The surface covered by this nanobody ran across the sheet of a eukaryotic ubiquitin-like domain-containing protein, from a hairpin loop and the end of a helix, over a hydrophobic patch, to the C-terminal tail.

The target sequence was: MLIKVRTLTGKEIELDIEPDYKVHKIKERVEEKEGIPPAQQRLIFGGKQMADDKAASEYNLEGGATLHLVLALRGGR

The starting nanobody was: QVQLVESGGGVVQAGGSLRLSCAASGSGVKIFEMAWYRQAPGNVRRLVAAIHLVFGDTNYEDSVRGRFTISRDNAENTVSLQMNSLKPEDTAIYYCNVRFLKIGSVHAEESWGQGTQVTVSS

All structures and binding changes here came from a model's assessment of each predicted interface, not from measurement. Each nanobody mutant was compared with its parent, the best design up to that point.

E33Q/S105T/H107F left the predicted hold on the target far looser than the parent's. Binder E33 had touched target L73 and hydrogen-bonded to the R74 backbone, while binder H107 had bonded to the backbone of target E34. Binder S105 had only grazed target T9. The mutant could not be placed reliably, so losing those bonds was only a possible explanation.

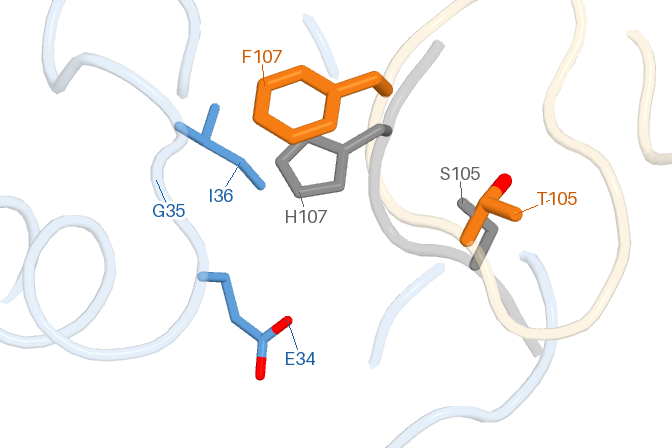
H107F and S105T are shown with target E34, G35 and I36, with old side chains gray, new ones orange and target residues blue. Dashes in these pictures mark polar contacts in a single prediction; the text follows the consensus of the predictions, so the two can differ.

Against E33Y/N97E/V106R, the parent was predicted to be the better binder. Binder E33 and N97 had both hydrogen-bonded to target R74, and V106, in CDR3, had nestled among target T7, K11, E34 and I36. A long, charged arginine may have suited that niche poorly, but the mutant's position was too uncertain to tell.

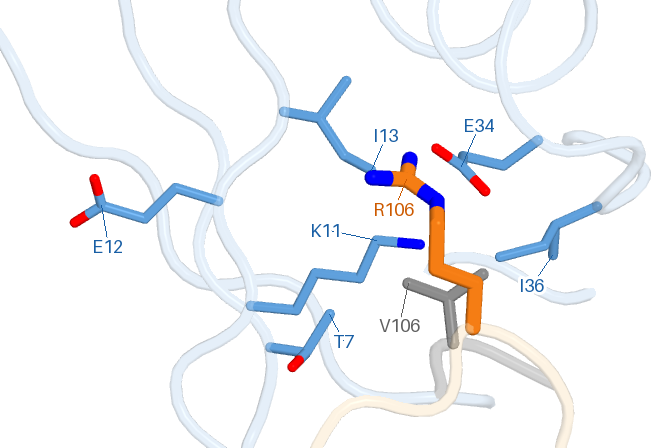
V106R, laid onto the parent's pose, is shown with target T7, K11, E34 and I36.

Relative to the parent, V106I seemed to leave modelled complex formation unaffected, and it was not kept. The extra methyl group came with a contact to target L69 at the expense of one to K11, apparently an even trade.

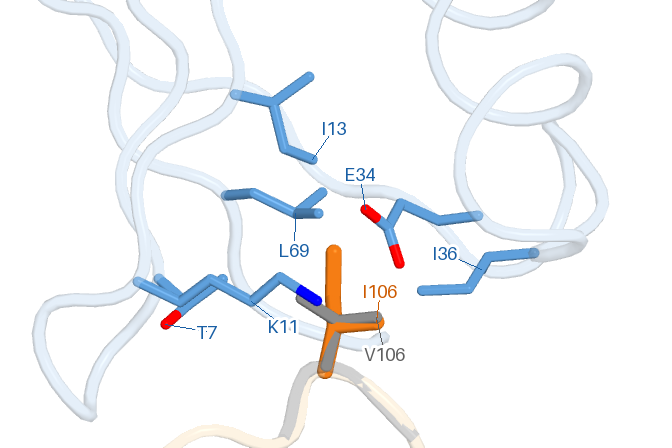
V106I is shown with target T7, K11, E34, I36 and L69.

F55E/T58Y/S105T left the computed hold about as it was, so the parent stayed. In CDR2, F55 had rested against target R42, I44 and V70; glutamate gave up I44 but formed a salt bridge with R42. Binder residue 58 still only brushed target L73, and binder T105 gained a backbone hydrogen bond to target T9. The polar gains may have offset the lost packing.

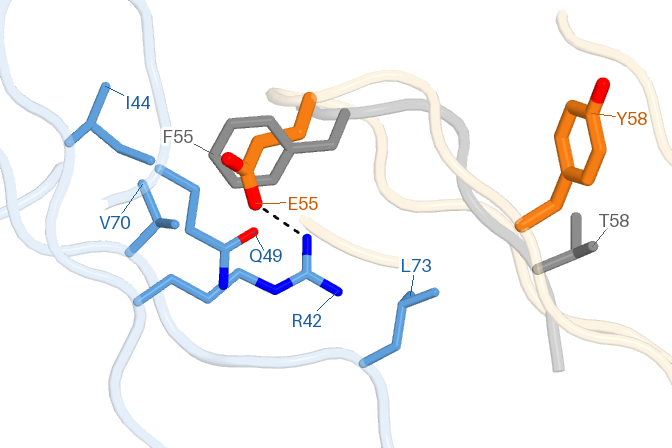
F55E and T58Y are shown with target R42, I44, V70 and L73.

With F32Y/L101G, the parent was expected to remain the better binder by far. In CDR1, F32 had leaned on target L71, and in CDR3, L101 had covered target L8 and T9. Adding a hydroxyl to one and removing the other's side chain could have spoiled this hydrophobic contact, although no dependable structure emerged.

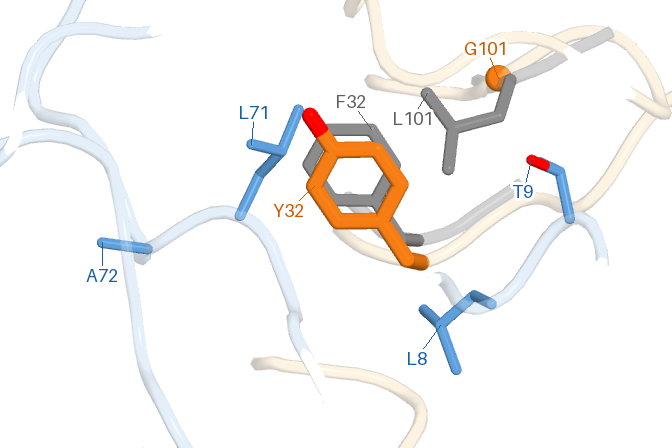
F32Y and L101G are shown with target L8, T9 and L71.

N59H/G104N seemed to favor predicted complex formation strongly, and this mutant became the parent. Both old residues had merely skimmed the target. In CDR2, H59 now lay against target G75 and G76, bonding to the G75 backbone. In CDR3, N104 hydrogen-bonded to target T9 and the K11 backbone. Nearby, the backbone of binder K102 gained a bond to target T9, and that of binder S105 to target T7 and T9. CDR3 appeared to have settled against the hairpin, though the two mutations' contributions were not separated.

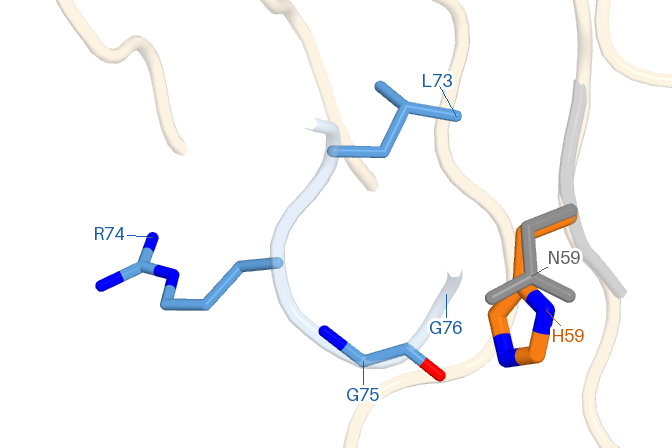
N59H is shown with target L73, R74, G75 and G76.

V106L left the modelled hold much looser than the new parent's. Leucine kept valine's contacts with target T7, E34 and I36 and added K11, so the contacts did not explain the drop. Perhaps the loop needed a side chain that branched next to the backbone, as valine's did.

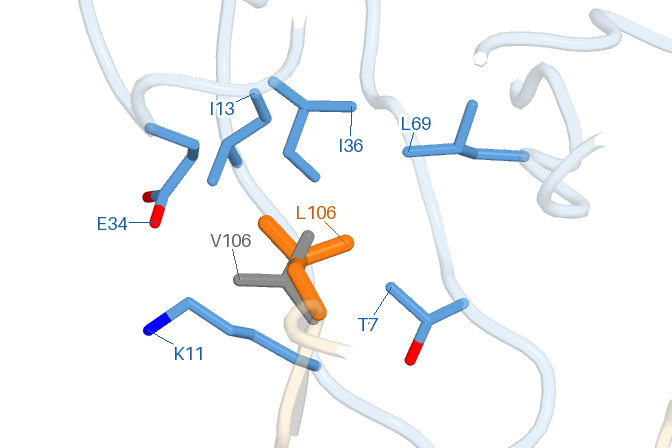
V106L is shown with target T7, K11, E34 and I36.

Set against R99E, the parent was computed to be much the better binder. In CDR3, R99 had bonded to the backbone of target A72 while lying close to the like charge of target R74. Glutamate made a salt bridge with R74, but the A72 bond disappeared, as did the bonds from binder N104 to the hairpin. With binder E33 and E110 already around that arginine, another acid may have been too many.

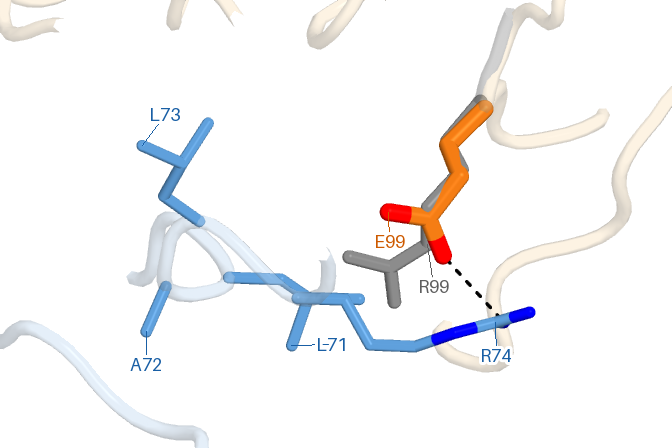
R99E is shown with target A72, L73 and R74.

V106I, tried on the current parent, seemed to favor complex formation in the model and was carried forward. Isoleucine retained target T7, E34 and I36 and added K11 and L69. Unlike leucine, it offered more bulk while preserving valine's branching. Since the same mutation had been neutral earlier, its value probably depended on the newly anchored loop.

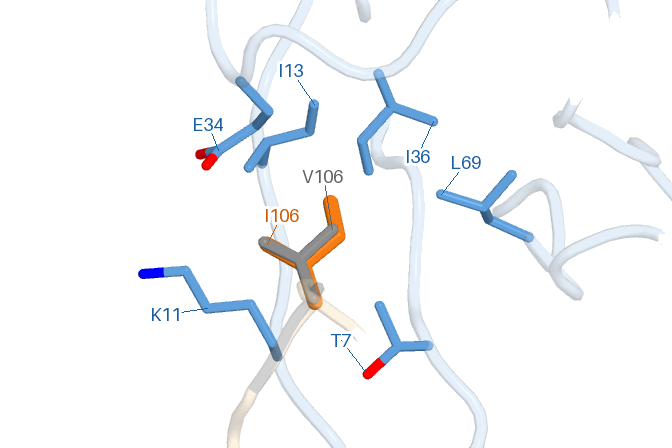
V106I is shown with target T7, K11, E34, I36 and L69.

K30V/N104E left the expected hold far looser. Binder V30 kept lysine's contact with target L8 and added T9, but binder E104 scarcely reached target T9 and K11. The asparagine's hydrogen bonds vanished along with those from binder K102 and S105, which suggested, without isolating it, that position 104 was responsible.

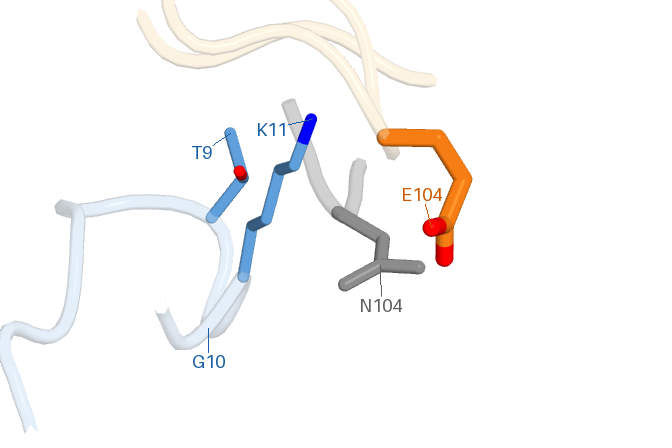
N104E is shown with target T9, G10 and K11.

F55L/T58I/S105T was predicted to outperform the parent as a binder, and replaced it. Binder L55 kept target R42 and V70 but let go of I44, while positions 58 and 105 made the same contacts as before. Elsewhere, binder F32 reached target L8, binder E33 gained a salt bridge with target R74, and binder D57 exchanged its salt bridge with target R42 for packing against L73. The gain may have come from this broad readjustment, and no single mutation could be credited.

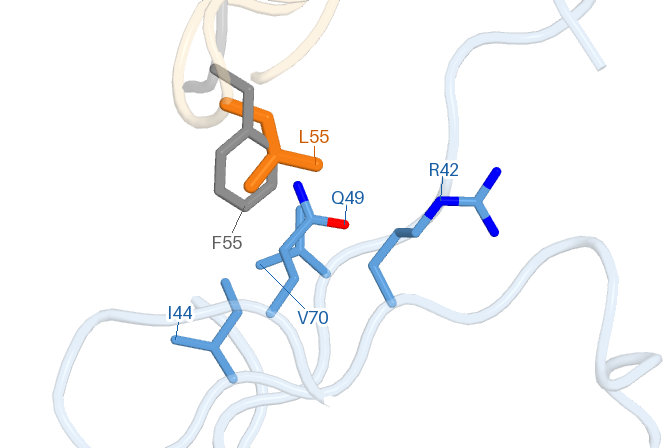
F55L is shown with target R42, I44, Q49 and V70.

Relative to that parent, H59T seemed to leave computed complex formation unchanged, and histidine stayed. Threonine lost the bond to target G75 and hardly met the tail, and the salt bridge from binder E33 to target R74 also went. That this cost so little hinted that G104N had mattered more than N59H.

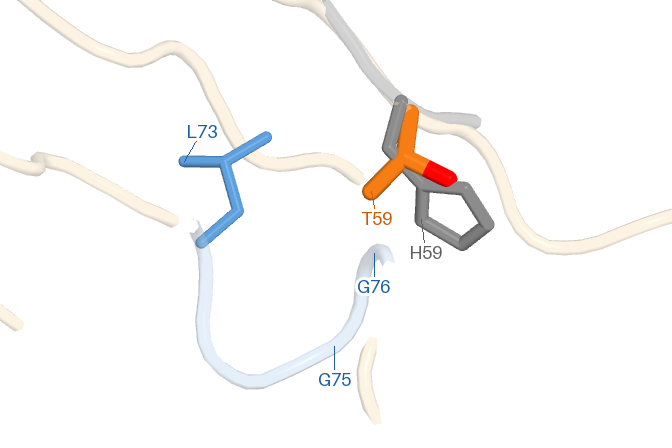
H59T is shown with target L73, G75 and G76.

H52E/N104G left the predicted hold far looser, with no trustworthy placement on the target. In CDR2, H52 had bonded to the backbone of target L71 and pressed against L73, while binder N104 had bonded to target T9. The pair of mutations plausibly weakened the grip on tail and hairpin together.

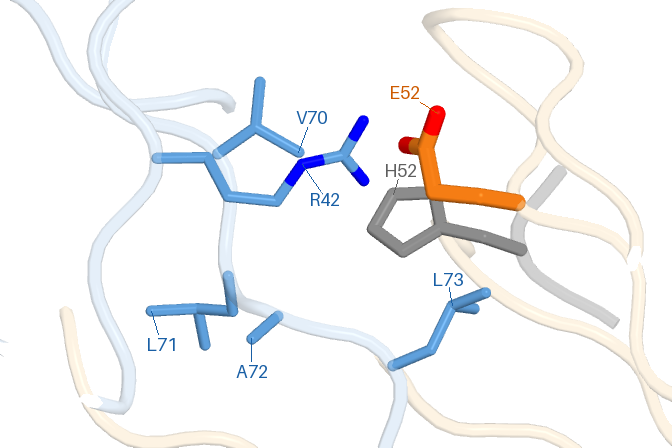
H52E is shown with target R42, V70, L71 and L73.

Compared with H52S/N104G/E110D, the parent was modelled as by far the better binder. The small binder S52 barely reached target L73, and binder G104 lost its bonds to target T9, with neighboring CDR3 bonds also going. Binder D110 preserved the salt bridge to target R74, making the other two mutations the likelier causes. New CDR2 contacts with target R42, I44 and V70 did not compensate.

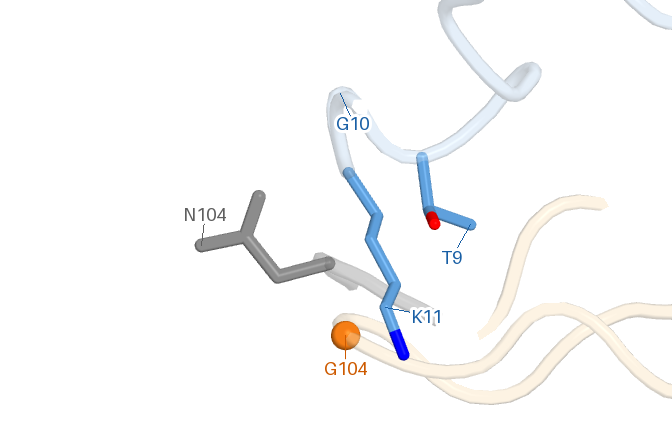
N104G is shown with target T9, G10 and K11.

R99F/T105R seemed to make little difference to predicted complex formation and was not adopted. Binder F99 gave up the bond to target A72 but lay against L73 and R74, suggesting that the earlier glutamate had suffered more from its charge than from losing that bond. Binder R105 still held target T7 and T9 through its backbone, as serine and threonine had.

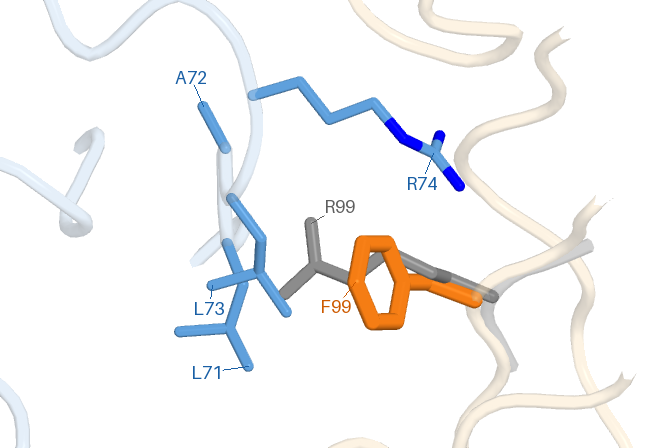
R99F is shown with target A72, L73 and R74.

F32Y/H52E left the computed hold much looser than the parent's. Binder F32 had spanned target L8 and L71, and binder H52 had held target L71 and L73. Added polarity may have been unwelcome among these leucines, but the model gave no reliable arrangement, and neither mutation was tested alone.

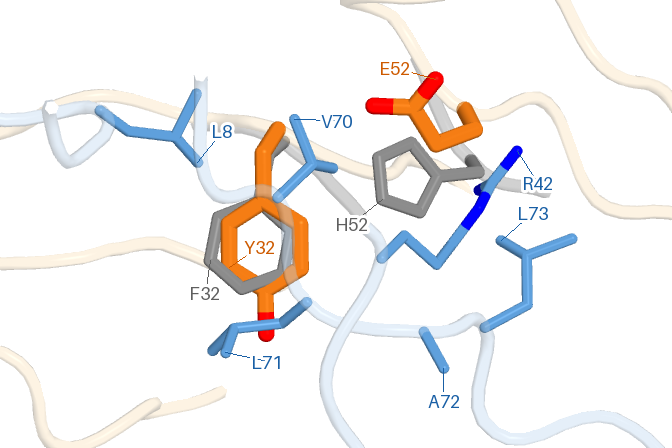
H52E and F32Y are shown with target L8, R42, L71 and L73.

The best design overall carried F55L/T58I/N59H/G104N/S105T/V106I. It had a confidently modelled interface and was predicted to bind far better than the starting nanobody.

Its sequence was: QVQLVESGGGVVQAGGSLRLSCAASGSGVKIFEMAWYRQAPGNVRRLVAAIHLVLGDIHYEDSVRGRFTISRDNAENTVSLQMNSLKPEDTAIYYCNVRFLKINTIHAEESWGQGTQVTVSS

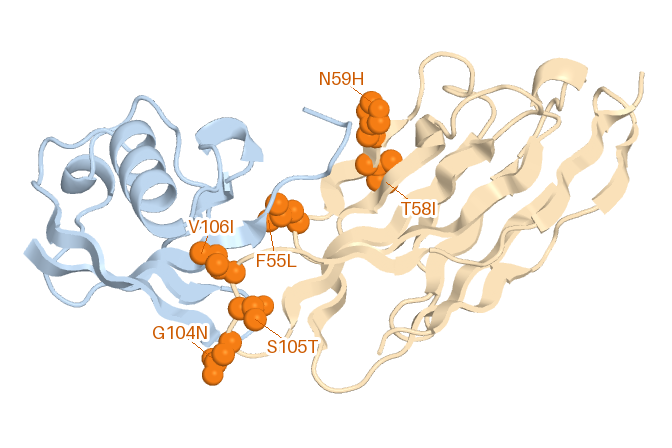
The whole final complex is shown with the target pale blue, the binder pale orange and the side chains that differ from the start as orange spheres.

Taken together, the predictions favored a binder that held both the target's hairpin and its tail. At the hairpin, they favored asparagine at binder position 104, with CDR3 backbone bonds to target T7 and T9, and isoleucine at 106 reaching target I36 and L69. Along the tail, the best design kept binder F32 and H52 against target L71 and L73, and surrounded target R74 with binder E33, Y37, N97, R99 and E110. Binder positions 55, 58, 59 and 105 were more permissive. The clearest things to avoid were leucine at 106 and glutamate at 99, despite its inviting salt bridge. On the evidence of combined mutations only, the predictions also disfavored tyrosine at 32, glycine or glutamate at 104, and the replacements tried for binder E33, H52 and L101.